Shaping a nanobody against a Mesorhizobium DUF982 protein

The target, a DUF982 domain-containing protein from Mesorhizobium: MDKLQFTVPVRIKADPTAHVSEIYDVDDALTFLQNWETGRLGPVYQTAMSSCFAAKVNEVTAEQARNDFLNFAQVAGILAKDDAPSTVPEGENGLKPVPK

The starting nanobody: QVQLQESGGGLVQPGGSLRLSCAASGSISILDIVGWYRQAPGKQRELVAAIFKGGIALYADSVKGRFTISRDNAKNTVYLQMNSLKPEDTAVYYCTAITLRLSAVYWGQGTQVTVSS

Here is the predicted structure of the unmutated complex.
């Protein structure tokens, strides 16, 4: 039972030329956030920092920390887009035959 | 090994001030994240404030505007300035720290803060 491991890694691509990085647990998330220097003013960054810190000291769940980190990655524009979980049902993820 | 030593707790009247210190010693000279938690009798432990190596500070809503956390990286010491103290601030205050490089969490022994007339 790994209290600090994420159920699904968060995949990060910090710029178009960077390698994809996988964030597997709260420690990885805190390391990333600690080294993140741009965009620190946003409340989403601060929520991710607070949530990951709280998870590390056993005050919230790793799931809550993952959710807040994921939201930070989306807002910061560094979530790897082509690595969405494969559990997305057909028809929900843009394969609809609907014209513009 | 890192050891955390709190100091500065005590008895103070409502509206008063205290300054807590959390000094780290041992083989690690830089702490990545340092925070203060508090626990009053019969209550769950709660976050008070945390400060990160880059200087970002986080505060519980109940202490915003009254408490200030600061860090002296050269001394591996974190301070919690507590102003406008209220009886509900009465608790044992614990320093906690994280060194990400070692994936380690450290806790101090706690220092009592009592706000009473």

The site is mostly helical. Target Phe53 is surrounded by binder Ile33, Tyr37, Leu47, Ala50, Thr96 and Ile98. The binder's CDR2 loop lies against target Gln34, Arg40 and Met49, while CDR3 reaches target Asp27, Lys56 and Val57. Numbering is sequential along each chain.

All structures and binding effects are computational predictions, with no experimental measurements behind them. Each trial starts from the best design so far, and mutations carry forward only where stated.

Q: Would Gly35Val disrupt binding to the target?

A: Yes, predicted binding is weaker. Gly35 in CDR1 grazes target Phe53, and the valine variant cannot be placed reliably on the target. There may be too little room for a branched side chain beside the ring.

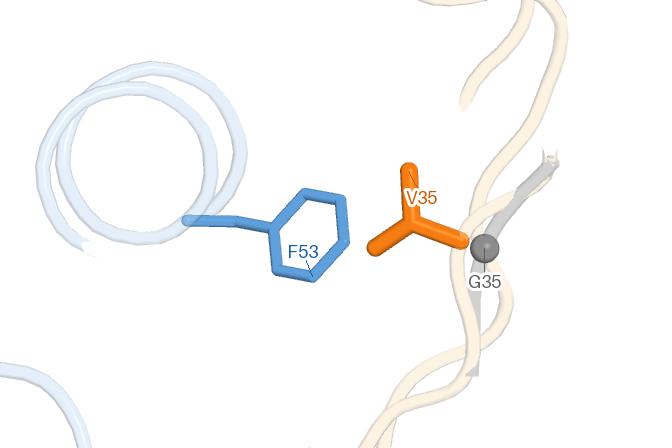
Gly35Val overlaid on the earlier pose near target Phe53, with the old residue gray, the new orange and the target's blue. Only one of the repeated predictions is pictured each time, with dashes for its possible hydrogen bonds; some don't hold up in repeat predictions, and the text doesn't count them.

Q: If Val105Trp went into the binder, would the complex be more or less stable?

A: Far less stable, by prediction. Val105 in CDR3 rests against target Lys56 and Val57. With tryptophan no dependable binding arrangement emerges, suggesting that its large ring does not fit.

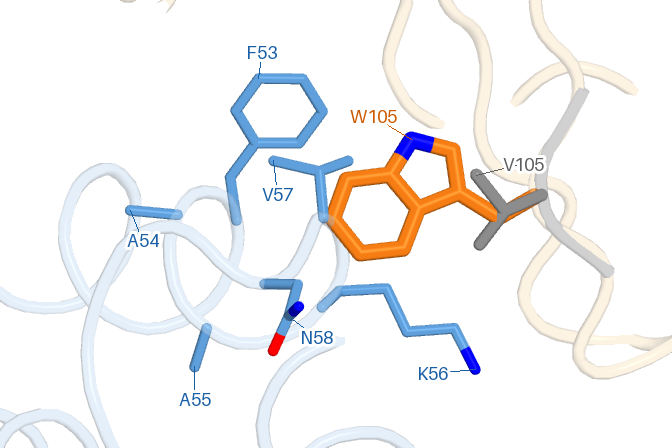
Val105Trp overlaid on the earlier pose, with target Phe53, Lys56 and Val57.

Q: Is Gly54Asn harmful or helpful to the complex?

A: It is predicted to help, and it is kept. Gly54 in CDR2 only brushes target Gln34, whereas asparagine lies against that residue and hydrogen-bonds to its backbone. A small amide seems well matched to this polar edge of the site.

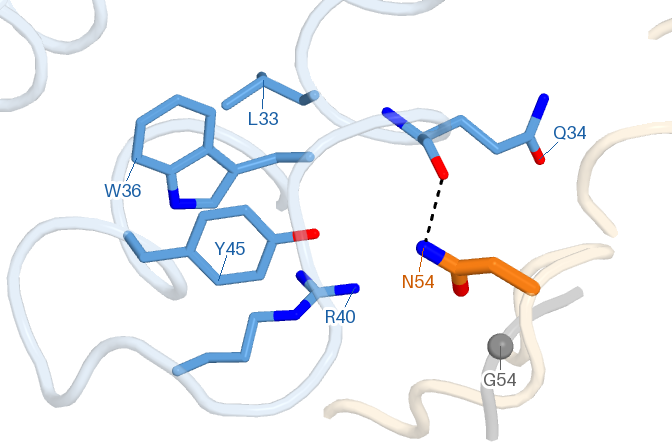
Gly54Asn with target Gln34, Arg40 and Tyr45.

Q: Compared with the best design so far, does Phe52Met + Ile56Thr + Leu58Ser improve binding?

A: No, predicted binding declines sharply. All three original CDR2 residues contact target Met49, and Leu58 also meets target Gln46 and Ser50. The variant's placement is uncertain. Stripping hydrophobic cover from the methionine is a plausible cause, though no single mutation can be blamed.

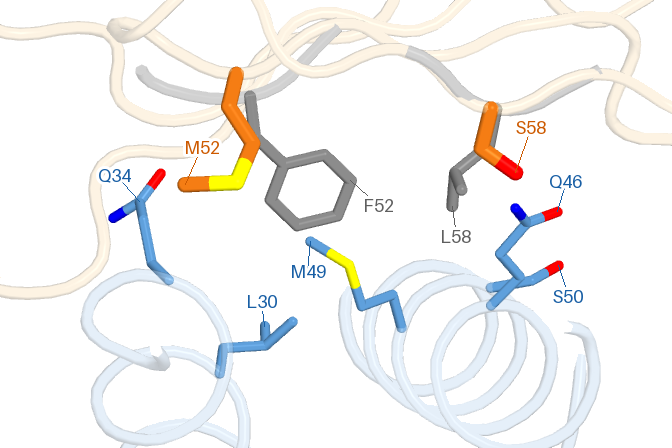
Phe52Met and Leu58Ser overlaid on the earlier pose, with target Gln46, Met49 and Ser50.

Q: Would Ala50Glu + Ile98Trp disrupt binding?

A: Yes, modelled binding is severely disrupted. Binder Ala50 and Ile98 both touch target Phe53, with Ile98 also reaching target Lys56 and Val57. No trustworthy pose results. A buried charge, an oversized ring or both could be responsible.

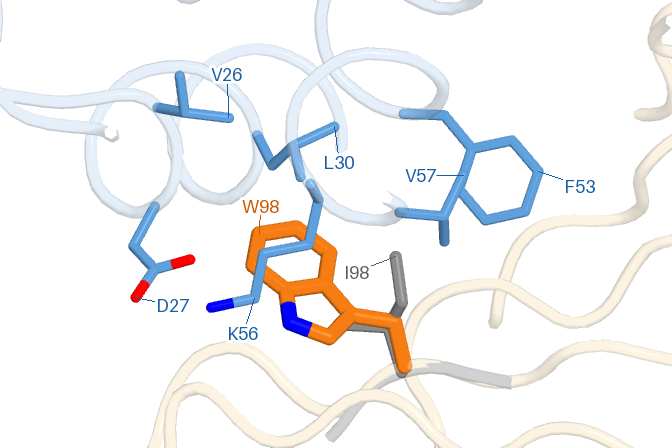
Ile98Trp overlaid on the earlier pose, with target Leu30, Phe53, Lys56 and Val57.

Q: With Ile56Val + Ala57Ile, would the complex be more or less stable?

A: More stable in the prediction, and both CDR2 mutations carry forward. Ile56 contacts target Met49, while the shorter valine meets target Arg40 and Tyr45 as well. Position 57 goes from no steady contact to a light touch on target Gln46. A better-seated loop may outweigh the loss of binder Lys53's backbone hydrogen bond to target Gln34 and binder Leu100's contact with target Asp27.

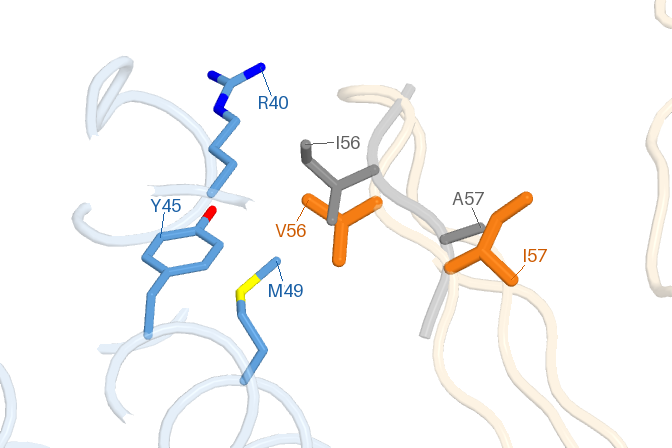
Ile56Val + Ala57Ile with target Arg40, Tyr45 and Met49.

Q: Is Ala50Leu harmful or helpful?

A: Harmful, as computed. Leucine still touches target Phe53, as alanine does, but the binder's framework Leu47 loses its contact with that ring. The larger side chain probably crowds out its neighbor.

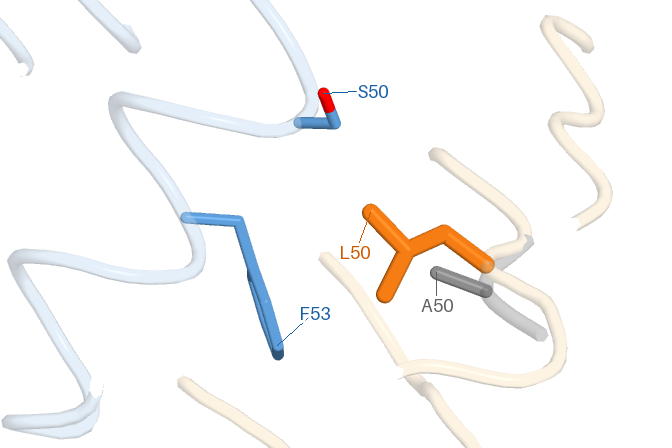
Ala50Leu with target Ser50 and Phe53.

Q: Does Ile98Gly + Ser103Ala + Ala104Ile improve on the best design so far?

A: No, predicted binding falls steeply. All three CDR3 positions disengage: Ile98's packing against target Phe53, Lys56 and Val57 goes, as do Ser103's hydrogen bonds to target Asp27 and Lys56 and Ala104's faint touch on that lysine. Binder Val105 also leaves the lysine. Binder Arg101 gains salt bridges to target Asp25 and Asp28, which apparently cannot compensate.

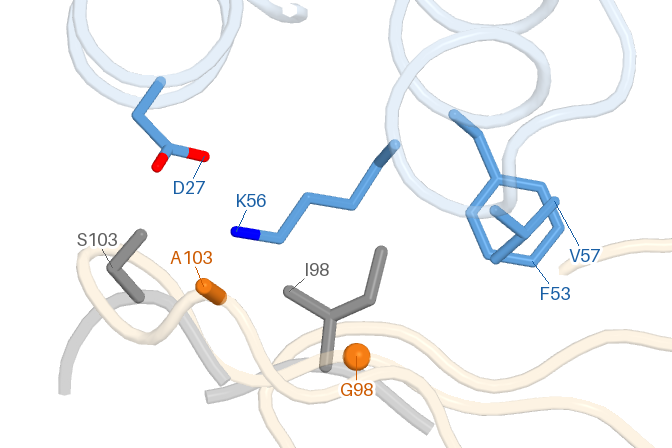
Ile98Gly and Ser103Ala with target Asp27, Phe53, Lys56 and Val57.

Q: Would Asn54His disrupt binding?

A: Yes, binding is expected to weaken. Histidine retains the contacts with target Gln34 and Arg40 and a hydrogen bond to target Tyr45. It lacks asparagine's hydrogen bond to the Gln34 backbone and the one linking its own backbone to Arg40, and binder Val56 loses target Met49. The ring seems unable to reproduce the amide's geometry.

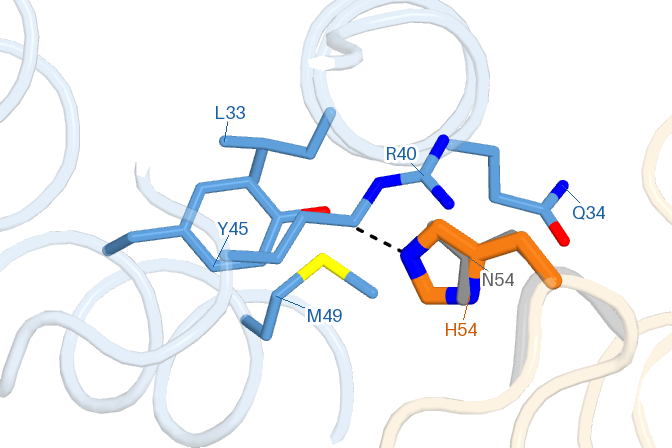
Asn54His with target Gln34, Arg40, Tyr45 and Met49.

Q: If Phe52Tyr + Asn54Gly went in, would the complex be more or less stable?

A: Much less stable, as modelled. Tyr52 keeps phenylalanine's contact with target Met49 and adds a hydrogen bond to its backbone. Gly54, however, gives up target Gln34 and Tyr45, retaining only a backbone hydrogen bond to target Arg40. Removing asparagine likely contributes, given its earlier benefit, but tyrosine's own effect is not isolated.

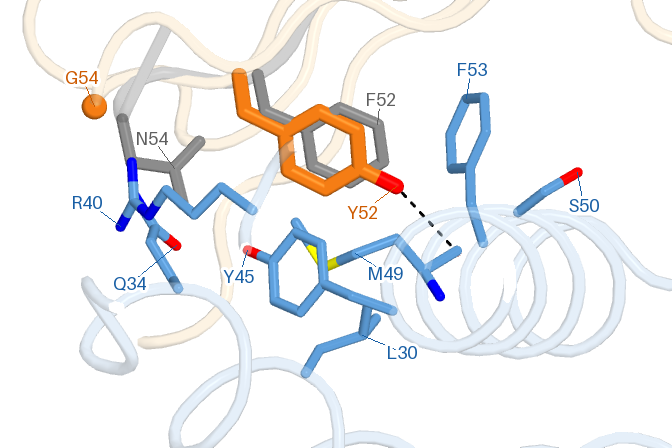
Phe52Tyr + Asn54Gly with target Gln34, Arg40, Tyr45 and Met49.

Q: Is Ile30Ser + Ile98Val + Thr99Asp harmful or helpful?

A: Helpful, by prediction, and all three are kept. Binder positions 30 and 99 have no lasting target contact before or after. Val98 holds target Phe53 and Lys56 but drops Val57. Elsewhere, binder Phe52 gains target Gln34 and binder Leu100 regains target Asp27. The loops may settle differently, but the contacts do not show which mutation matters.

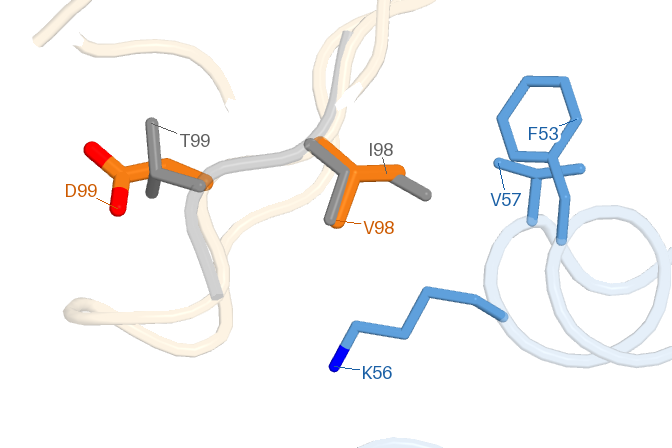
Ile98Val and Thr99Asp with target Phe53, Lys56 and Val57.

Q: Against the best design so far, does Val98Gln improve binding?

A: No, computed binding declines greatly. Glutamine still meets target Phe53 and Lys56, but CDR3 loosens around it: Leu100 loses target Asp27, Ser103 its hydrogen bond to target Lys56, and Val105 its contact with target Val57. A longer, polar side chain appears to suit this hydrophobic spot poorly.

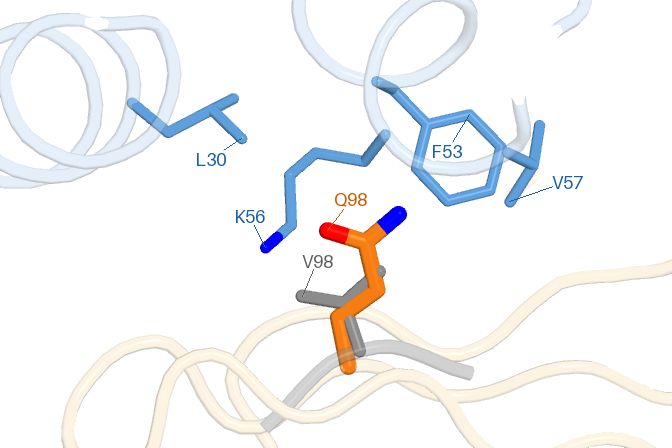
Val98Gln with target Leu30, Phe53, Lys56 and Val57.

Q: Would Asp32Trp + Leu102Asp disrupt binding?

A: Yes, predicted binding drops. In CDR1, Trp32 presses against target Gln34, which aspartate only skims, while binder Phe52 loses that same glutamine. Binder position 102 makes no steady contact either way. Tryptophan may simply trade one contact for another, which leaves the decline largely unexplained.

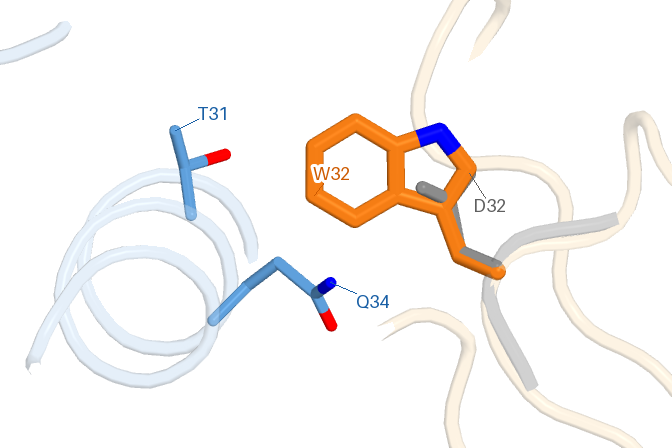
Asp32Trp with target Thr31 and Gln34.

Q: With Asp32Val + Leu100Lys + Ser103Tyr, would the complex be more or less stable?

A: It is predicted to be far less stable. Binder position 32 still just grazes target Gln34. Lys100 loses leucine's packing against target Asp27 and Leu30, and Tyr103 exchanges serine's hydrogen bonds to target Asp27 and Lys56 for a faint touch on the lysine. These CDR3 losses probably outweigh binder Phe52's new contact with target Phe53.

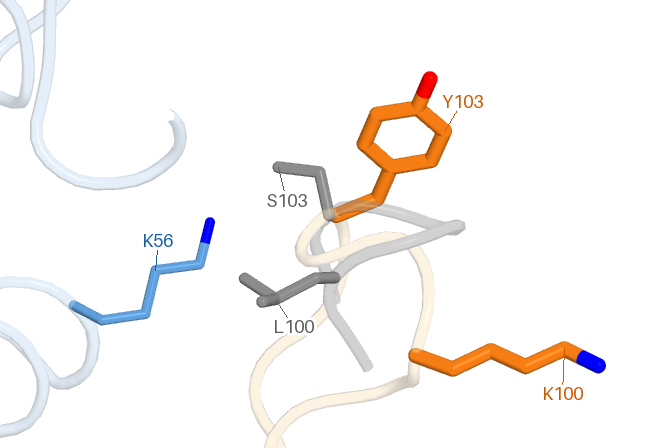
Leu100Lys and Ser103Tyr near target Lys56, with the old binder overlaid on the new pose.

Q: Is Asn54Leu harmful or helpful?

A: Harmful, in the prediction. Leucine keeps the contact with target Gln34 and the backbone hydrogen bond to target Arg40, but no longer packs against that arginine. Although similar in size to asparagine, its side chain cannot hydrogen-bond to the Gln34 backbone, which suggests that the amide itself matters.

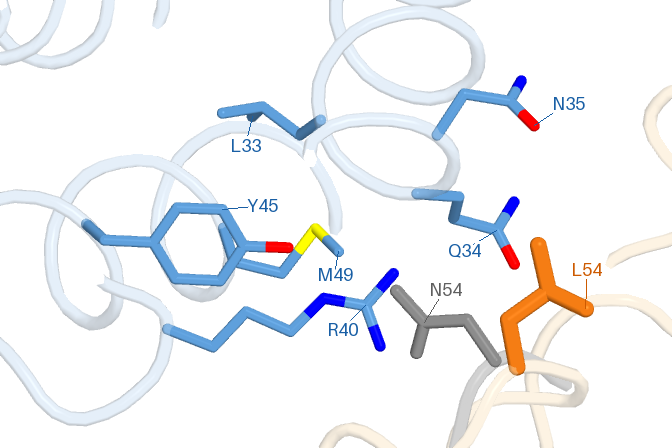
Asn54Leu with target Gln34, Arg40 and Tyr45.

Q: Does the Gly35Ser + Leu58Ala version bind better than the best design so far?

A: No, its predicted binding is much poorer. Binder Gly35 sits at the edge of target Phe53, and binder Leu58 covers target Gln46, Met49 and Ser50. The variant finds no convincing fit. Crowding at the first position or lost packing at the second could explain this.

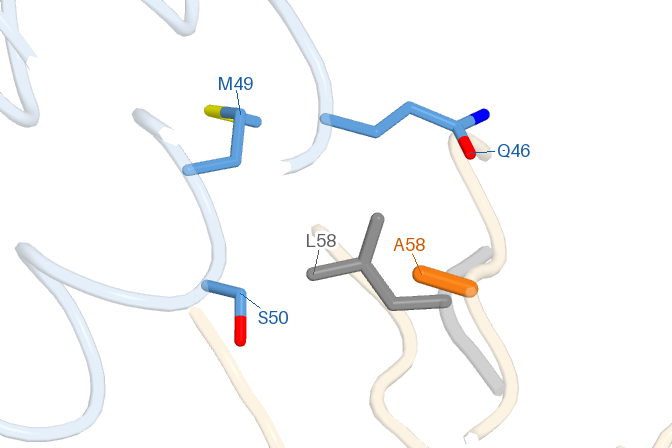
Leu58Ala overlaid on the earlier pose, with target Gln46, Met49 and Ser50.

Q: Would Ile33Thr + Asn54Asp + Ile57Ser disrupt binding?

A: Yes, modelled binding suffers badly. Thr33 keeps target Phe53 and hydrogen-bonds to target Gln34, but loses target Leu30. Asp54 replaces asparagine's contacts with a salt bridge to target Arg40. Position 57 still brushes target Gln46, while binder Val56 loses target Tyr45 and Met49. The new polar links seem a poor exchange for the lost packing and hydrogen bonds.

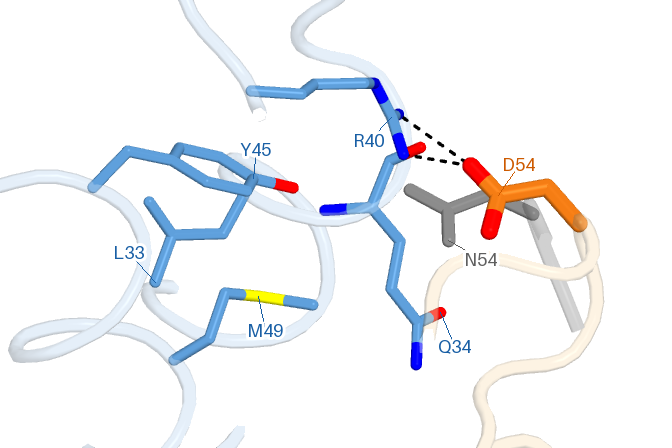
Asn54Asp with target Gln34, Arg40, Tyr45 and Met49.

The best design overall carries Ile30Ser + Gly54Asn + Ile56Val + Ala57Ile + Ile98Val + Thr99Asp. It is predicted to bind far better than the starting nanobody, and its interface is modelled with confidence.

Its sequence: QVQLQESGGGLVQPGGSLRLSCAASGSISSLDIVGWYRQAPGKQRELVAAIFKNGVILYADSVKGRFTISRDNAKNTVYLQMNSLKPEDTAVYYCTAVDLRLSAVYWGQGTQVTVSS

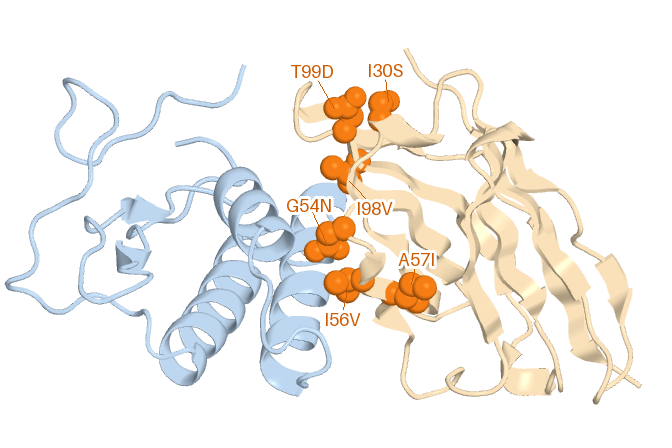
The whole final complex, with the target pale blue, the binder pale orange and side chains that differ from the start as orange spheres.

The predictions favor a close, largely hydrophobic fit around target Phe53, supplied by binder Ile33, Tyr37, Leu47, Ala50, Thr96 and Val98. Binder positions 35 and 50 do best small, and 98 and 105 do best with a compact, nonpolar side chain such as valine. Nearby, framework Trp107 rests on target Val57, and framework Arg45 forms a salt bridge with target Glu59.

Around target Met49, they favor hydrophobic cover from binder Phe52, Val56 and Leu58. At the edges they favor short hydrogen-bonding side chains, with binder Asn54 reaching the backbone of target Gln34 and binder Ser103 reaching target Asp27 and Lys56, while binder Leu100 covers target Leu30. Of these, only position 54 is tested by single mutations.

The changes to avoid are added bulk or polarity beside target Phe53, a large ring at binder position 105, and thinner cover over target Met49. A new salt bridge or hydrogen bond is not expected to help when it costs the packing and hydrogen bonds already in place.